Scientist: The target is a multi-ubiquitin domain-containing protein from Mycolicibacterium sphagni, possibly just one domain of it, and the binder is a 93-residue minibinder.

Target sequence: MHFFTSASITIFLDSKPYRVAAGTVSEDQLRSLPKPPIGEDFVLFHDIQDALDRRLAPGEIIEVHDGDRFISVREHRHHEVTIVINAAQHIVPAGLISFESLAALAFPVPPGPNPEYTVSYRNGDPRHPEGTLVEGQSVKVREGMIFNVTGTDKS

Starting binder: SDSELFDFTYEELVKKASPEEAKEYKEAFDKVKNEAVKSIDEAFKGVKNEVFLKKAIRAIKNGDDEQYEYGLSLLEKLLEENGLDTSLVKQYF

Predicted structure:
């Protein structure tokens, strides 16, 4: 009876070396290498030489090579932020907020059967600190972001 | 003894950089903070781990939302590893 032993390679996760079988690993397997395992509040990135590091999707299968490097960082997706809409404070989930959600928050009772809204903002994300939204657009919120929303009836 | 054991601080990274690299580092940090570059410099004074710091700068500089958040998360990781206050960085999440 003949069989081959699996070749093993060295990869790095958060600068620490780990031995894994050559070929593929799952994102779940990478999370299990440290003691204790990397928890749900972290996300993994593949450290790519000559390119930007790439986020791994949950459960992704990755082809690995000797010397491949991975980094874990804290995921911040579940926080709420306080924004200002027409001088009133609102607590909303972190992430994107839509034109439609801002209109609804500003005018819980629409101005009429055919409402027309405008949305502008300031004190936004440092890379997009101010601007306007149109129907179907969204913007990333941050703590203290200020929105001005007008609403009229175009009946 | 060996050149292999040297401590990097953010200040030393900026000082040892070429004029182009120093400008690049400053531009990346300006994207993190819309007010004072000085405040960011003070927050990261004495931070070690050149690899993560350079990665954070590159991610922030290259500008899409995912890379920007990754870069901020790397800065957070650096502050935590050095026992420093993370509140400056957390405000940008």
């Amino acid at each position: 009876m003949h069989f081959f032993t699996s070749a093993s390679i060295t990869i790095f996760l958060d600068s620490k070396p780990y031995r894994v079988a050559a070929g593929t690993v799952s994102e779940d397997q990478l999370r299990s290498l440290p003691k204790p395992p990397i928890g749900e509040d972290f996300v993994l990135f593949h450290d790519i030489q000559d390119a930007l590091d790439r986020r791994l999707a949950p459960g992704e299968i990755i082809e690995v090579h000797d010397g491949d490097r991975f980094i874990s960082v804290r995921e911040h997706r579940h926080h709420e932020v306080t924004i200002v809409i027409n001088a009133a404070q609102h607590i909303v989930p972190a992430g994107l907020i839509s034109f439609e959600s801002l209109a609804a928050l500003a005018f819980p009772v629409p101005p009429g059967p055919n409402p027309e809204y405008t949305v502008s903002y300031r004190n936004g994300d440092p890379r997009h600190p101010e601007g306007t939204l149109v129907e179907g657009q969204s913007v990333k919120v941050r703590e203290g972001m200020i929105f001005n929303v007008t609403g009229t009836d175009k009946s | 003894s060996d050149s292999e054991l040297f401590d990097f601080t953010y200040e030393e990274l900026v000082k040892k950089a070429s004029p182009e690299e120093a400008k690049e580092y400053k531009e990346a940090f300006d994207k993190v903070k819309n007010e004072a570059v000085k405040s960011i410099d003070e927050a990261f004074k004495g931070v070690k781990n050149e690899v993560f710091l350079k990665k954070a700068i590159r991610a922030i500089k290259n500008g899409d939302d995912e890379q920007y958040e990754y870069g901020l998360s790397l800065l957070e990781k650096l502050l935590e590893e050095n026992g420093l206050d993370t509140s400056l960085v957390k405000q940008y999440f």

What is the site like?

Colleague: The target's strands present hydrophobic V43, F45, I71 and V73, while its loops supply acidic D14, D47 and D53, along with R55, H76 and R77. The binder meets it mainly with helices 4 and 5. All structures and binding effects here are computed, not measured, and may be mistaken.

Scientist: The first mutant has E66M and Q67E in helix 5. Binder E66 rests against target R55, while Q67 touches target L52 and hydrogen-bonds to the D53 backbone. What happens?

Colleague: Predicted affinity decreases sharply. The binder shifts, M66 lies against target R77, and E67 keeps L52 but loses the backbone bond. Glutamate lacks glutamine's hydrogen-bond donor and adds charge near an acidic loop, which may explain it. The starting design remains the current lead.

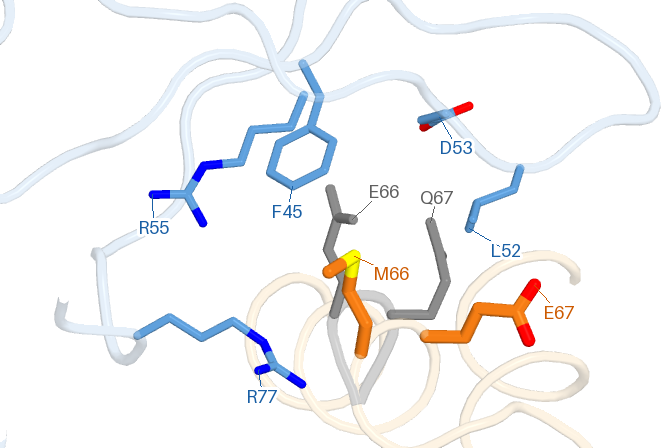
E66M and Q67E near target L52, D53, R55 and R77, with old side chains gray, new ones orange and target residues blue. Dashes in these pictures mark polar contacts in a single prediction; the text goes by what most predictions agree on, which may be fewer bonds.

Scientist: What about K55S with E69W? Binder K55 forms salt bridges with target D47 and D53 and touches I71; E69 pairs with target K140.

Colleague: This mutant comes out ahead in the prediction and becomes the current lead. The pose moves, S55 hydrogen-bonds to both aspartates, and W69 meets target E75 and H76, though binder E80 loses its salt bridge to target R74. Serine may permit a closer approach while tryptophan covers more surface, but their contributions can't be separated.

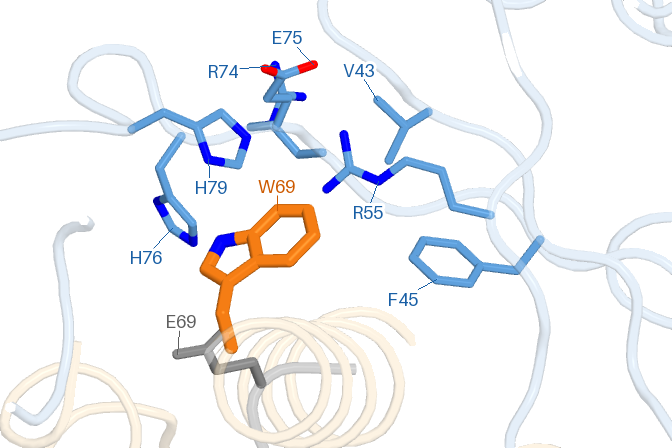
E69W with target V43, F45, E75 and H76.

Scientist: Next come A36D, F52M, S73A and F93I. Binder A36 has no lasting target contact, F52 touches target I71, S73 touches V73, and F93 touches H76.

Colleague: Together they are predicted to strengthen binding, so all are carried into the current lead. D36 and M52 stay clear of the target, A73 and I93 keep their predecessors' partners, and W69 trades target H76 for R77. Alanine plausibly suits a valine neighbor better than serine does, although no edit is isolated.

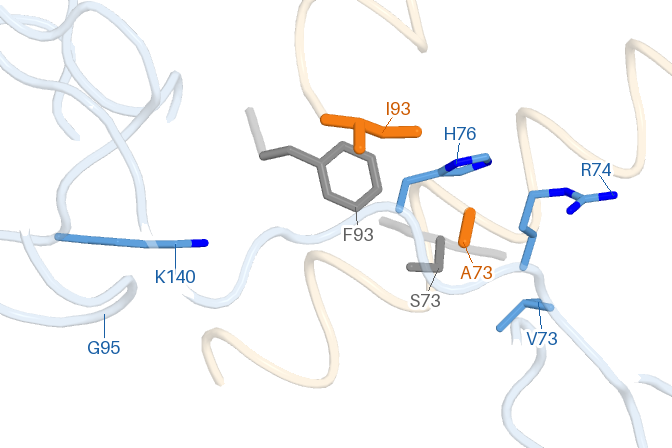
S73A and F93I with target V73, R74 and H76.

Scientist: And Y10L with D30E, in helices 1 and 2? Neither original residue holds a contact with the target.

Colleague: Predicted affinity is essentially unchanged, and the current lead stays. The replacements make no contact either. Binder K54 gains a salt bridge to target D47, without evident benefit.

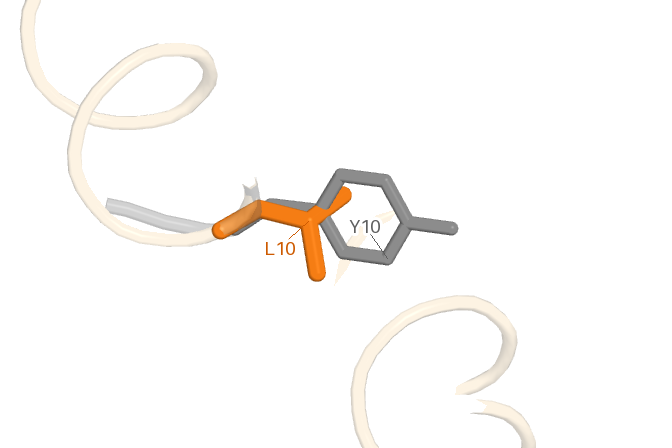
Y10L, with no target residue near enough to be drawn.

Scientist: Consider D65S, Q67H, Y70W and E76K. Binder D65 is now free of the target, and Q67 holds target L52 and the D53 backbone. Y70 lies against target F45, D53 and V73, hydrogen-bonding to D53, and E76 bonds to target H76.

Colleague: The calculation strongly disfavors this set. H67 preserves glutamine's contacts and S65 reaches target L96. W70 spreads across target V43, F45, V73, E75 and H76 but gives up D53, while K76 loses its partner. The extra ring surface probably doesn't repay the missing hydrogen bonds.

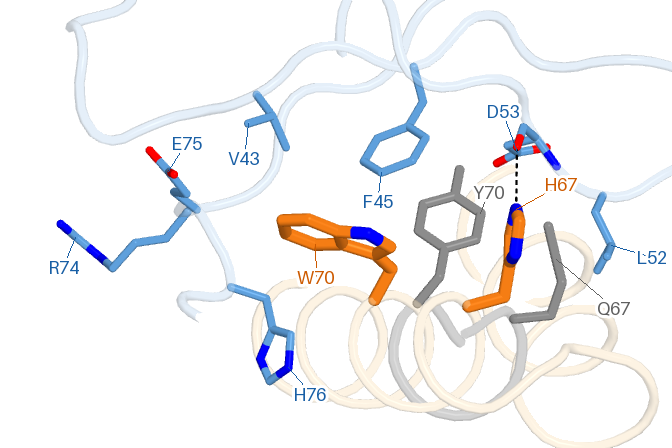
Y70W and Q67H with target V43, F45, L52 and D53.

Scientist: How about K54Q, I60T, Y68H and L74R? Binder K54 grazes target D47, I60 and Y68 have no stable partners, and L74 nestles against target I71 and V73.

Colleague: That is expected to be a much weaker binder. Q54 and T60 make no contact, and H68 reaches target R127. Binder R74 forms a salt bridge with target D53 and keeps I71, but leaves V73. Placing a charge on this hydrophobic patch likely costs more than the bridge returns.

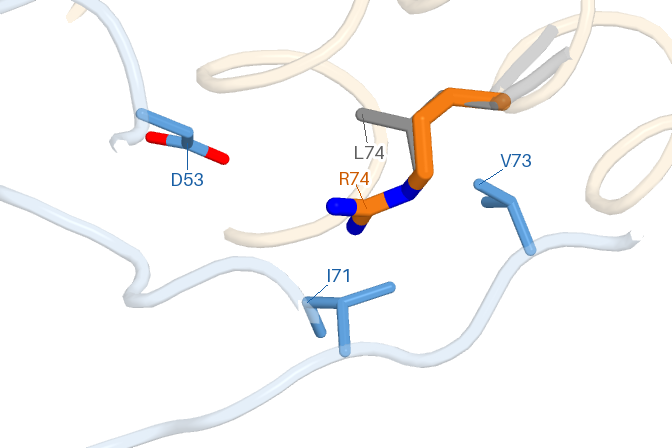
L74R with target D53, I71 and V73.

Scientist: Take K54R, N62H, W69Y and L74Q. Binder K54 and N62 skim target D47 and L52, respectively. W69 by now covers target V43, F45, V73, E75 and R77, and L74 meets I71 and V73.

Colleague: It comes out behind in the prediction. R54 pairs with target D47 but approaches the positive R69, and H62 still skims L52. Y69 moves to target H76 and K140, and Q74 retains only V73. Binder S55, Q67 and Y70 also lose hydrogen bonds. Reduced hydrophobic coverage may loosen the whole fit.

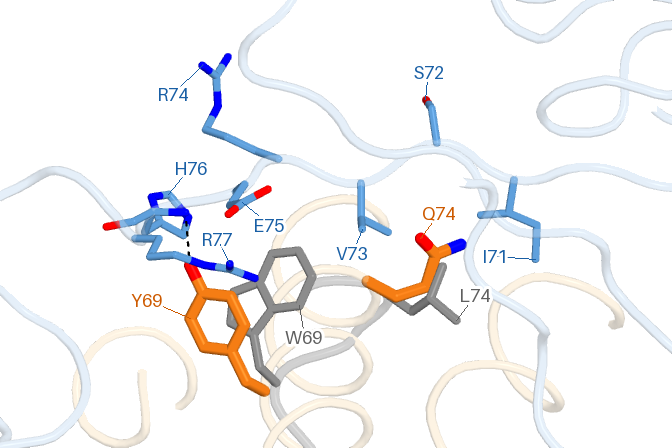
W69Y and L74Q with target I71, V73, H76 and R77.

Scientist: What do E66D, W69P, A73K and L84V do? Binder E66 now forms salt bridges with target R55 and R77, W69 covers the patch around F45, A73 touches V73, and L84 is off the interface.

Colleague: They are predicted to weaken binding greatly. D66 loses both arginines, perhaps because it is too short. P69 only brushes target K140, K73 lies along target V73, R74 and H76, and V84 contacts nothing on the target. Proline removes the large ring and probably disturbs helix 5 too.

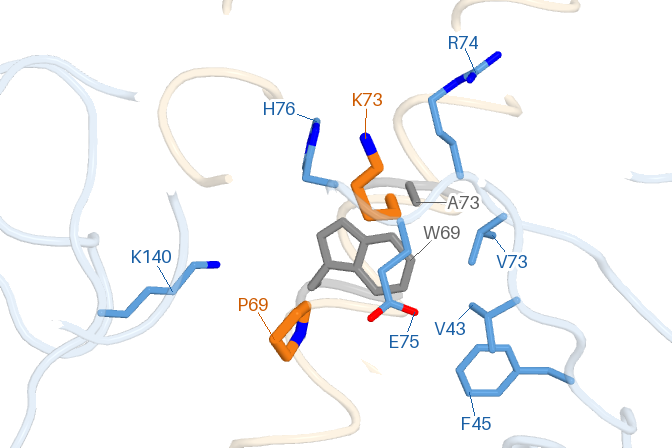
W69P and A73K with target V43, F45, V73 and H76.

Scientist: Then E11K with Y68Q? Neither binder residue has a persistent target contact.

Colleague: The prediction puts it level with the current lead, which is kept. K11 stays away, Q68 touches target R127, and binder D41 and K54 pick up hydrogen bonds to target Q49. These peripheral additions seem to matter little.

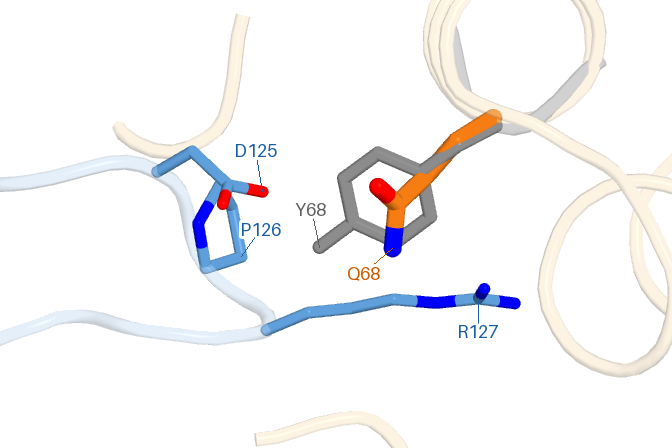
Y68Q with target D125, P126 and R127.

Scientist: Another combines D64S, Q67L, K77Y and Y92D. Binder D64 and Y92 are currently unengaged, and Q67 holds target L52 and the D53 backbone. K77 forms a salt bridge with target D14 and bonds to the S72 backbone.

Colleague: This mutant falls far behind in the prediction. L67 touches target F45 and L52 but cannot make the side-chain hydrogen bond, and Y77 loses both partners. S64 grazes target R127 and D92 pairs with R142, which apparently fails to replace those polar anchors.

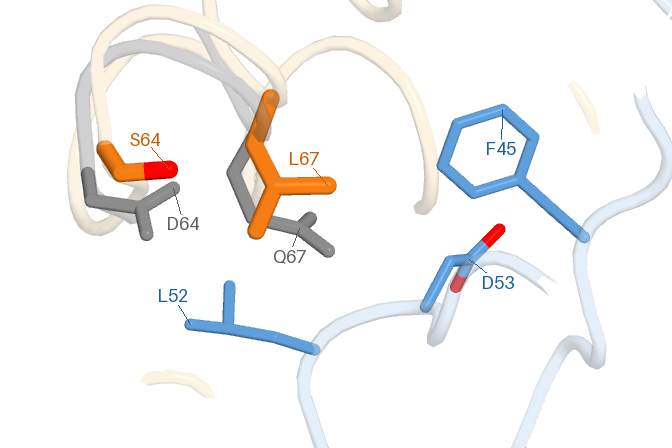
Q67L and D64S with target F45, L52 and D53.

Scientist: Suppose Y68Q is paired with T9V, another binder position with no regular target partner?

Colleague: The calculation shows no real preference, so neither edit is kept. V9 makes no contact and Q68 only just reaches target R127. Position 68 again appears to tolerate glutamine without profiting from it.

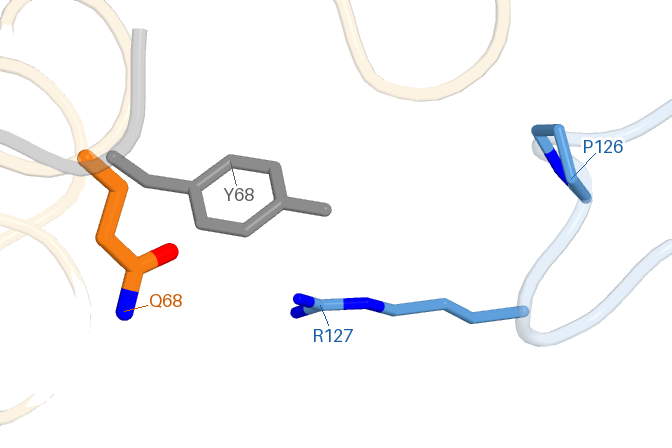
Y68Q with target P126 and R127.

Scientist: What of S55E and Y68N? Binder S55 hydrogen-bonds to target D47 and D53, while Y68 has no fixed partner.

Colleague: Predicted affinity decreases. E55 puts a negative charge beside both aspartates, and binder R58 loses its salt bridge to target D47. N68 merely brushes target R127. Repulsion is the likelier cause, given that the similar Y68Q is tolerated.

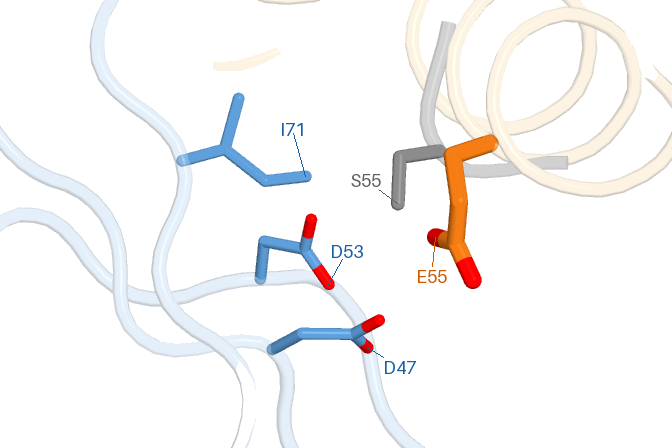
S55E with target D47, D53 and I71.

Scientist: Now V37A, D41E, A73P and I93V. Binder V37 is off the interface, and D41 bonds to the backbone of target D50, close to its like charge. A73 touches target V73, and I93 touches H76.

Colleague: The result is expected to be a far weaker binder. E41 keeps D50 and adds target Q49 and a salt bridge to R69. However, P73 only grazes target R74, and neither V93 nor A37 makes contact. Proline may distort helix 5, consistent with binder W69 losing target R77 and E76 losing H76.

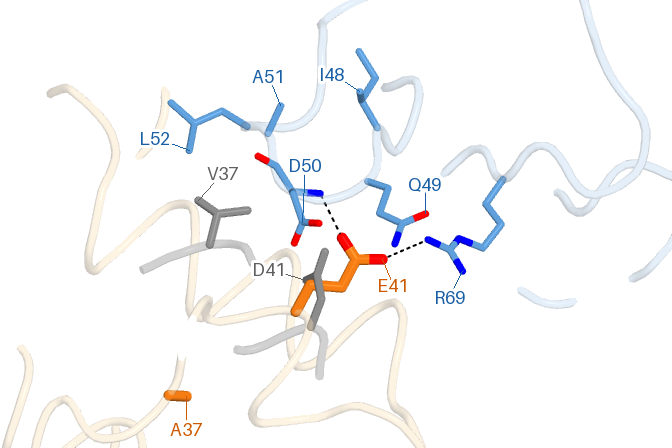
D41E and V37A with target Q49, D50 and R69.

Scientist: And W69E with K77N? Binder W69 spans the target's F45 patch, and K77 holds target D14 and the S72 backbone.

Colleague: The pair is disfavored by the calculation. E69 regains the starting salt bridge to target K140 but abandons the patch, and N77 just skims target S72 and V73. Either loss could account for it.

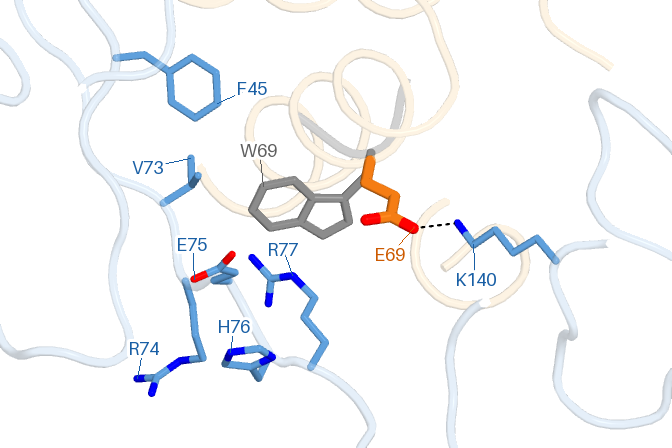
W69E with target F45, V73, R77 and K140.

Scientist: How do S55T and I60V fare? Binder S55 bonds to target D47 and D53, and I60 doesn't engage the target.

Colleague: They are predicted to weaken binding. T55 keeps a hydroxyl yet makes only glancing contact with the aspartates, and V60 remains uninvolved. Threonine's extra methyl may spoil the hydrogen-bond geometry, though an effect of V60 on the binder's fold can't be excluded.

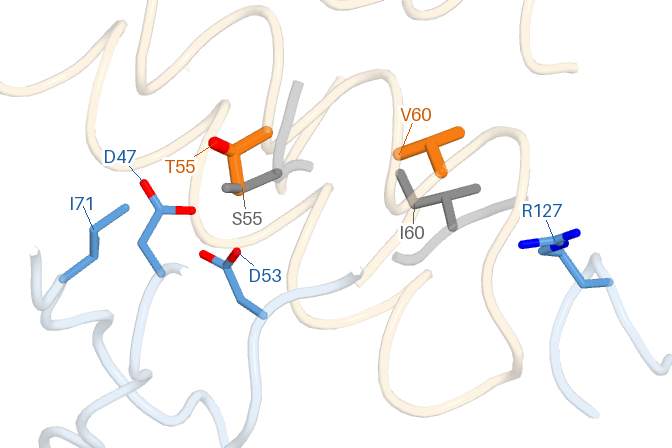
S55T and I60V with target D47, D53 and I71.

Scientist: What about E66W and K77R? Binder E66 pairs with target R55 and R77, and K77 with target D14 and the S72 backbone.

Colleague: Predicted affinity drops steeply. The binder's new R77 keeps lysine's contacts. W66 leans on target F45 and R55 without the salt bridges, and binder A73 and L74 both lose target V73. The bulky ring may pry helix 5 away, although the arginine could contribute.

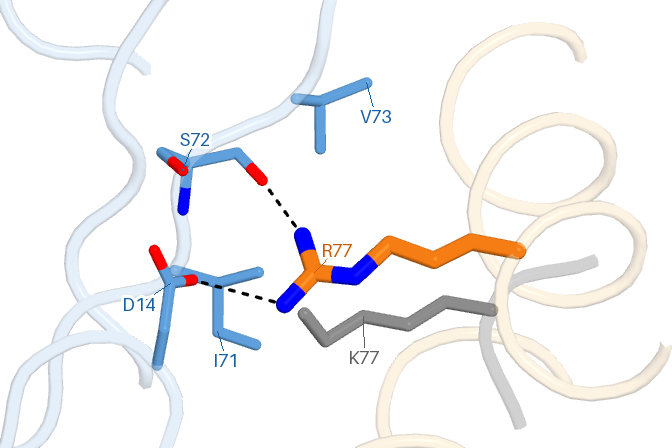
K77R with target D14, I71, S72 and V73.

Scientist: And E66F with E76M? Binder E66 bridges those same target arginines, and E76 hydrogen-bonds to target H76.

Colleague: This one is expected to be a weaker binder. F66 rests against target F45 and R55, while M76 has no lasting contact. Hydrophobic side chains seem poor substitutes for these glutamates' polar interactions.

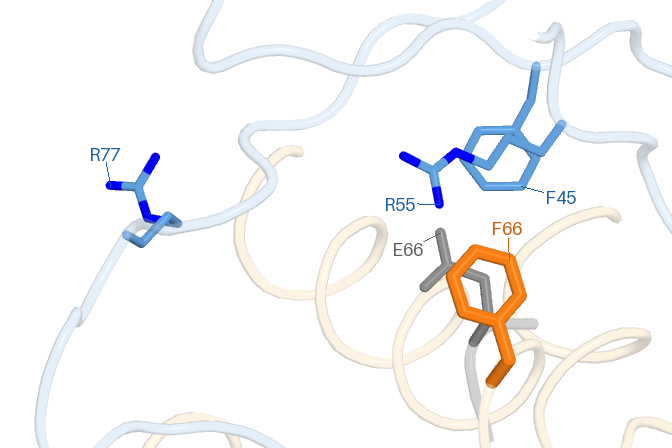
E66F with target F45, R55 and R77.

Scientist: Which design is best overall?

Colleague: The current lead, carrying A36D, F52M, K55S, E69W, S73A and F93I. It comes out far ahead of the start in the prediction, with a confidently modelled interface.

Final binder: SDSELFDFTYEELVKKASPEEAKEYKEAFDKVKNEDVKSIDEAFKGVKNEVMLKSAIRAIKNGDDEQYWYGLALLEKLLEENGLDTSLVKQYI

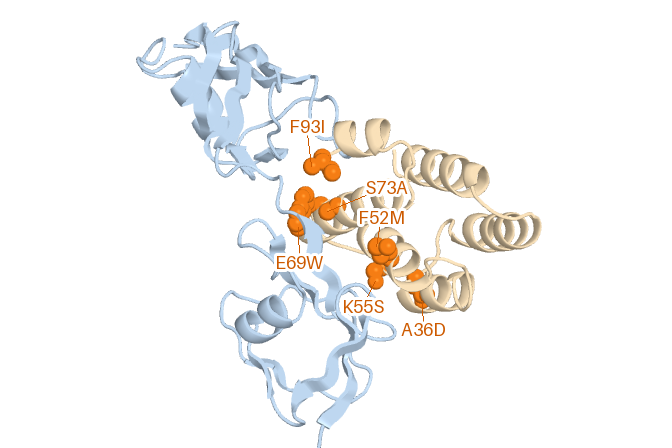
The final complex, with the target pale blue, the binder pale orange and side chains that differ from the start as orange spheres.

Scientist: So what does this target want from a binder?

Colleague: The predictions favor a hydrophobic center with well-matched polar edges, though edits come in groups, so individual roles are inferred. On the binder, that means tryptophan at 69 and tyrosine at 70 over the target's F45 and V73, small alanine at 73, and leucine at 74 against target I71 and V73.

Around these, they favor binder S55 and R58 facing target D47 and D53, and Q67 bonding to the D53 backbone. Binder E66 reaches target R55 and R77, E76 and I93 meet target H76, and K77 pairs with target D14.

They disfavor an acid or threonine at binder position 55, polar or charged residues at 74, proline within helix 5, and trading the polar anchors for hydrophobic bulk. New contacts at the rim appear to bring little and don't make up for losses at these positions.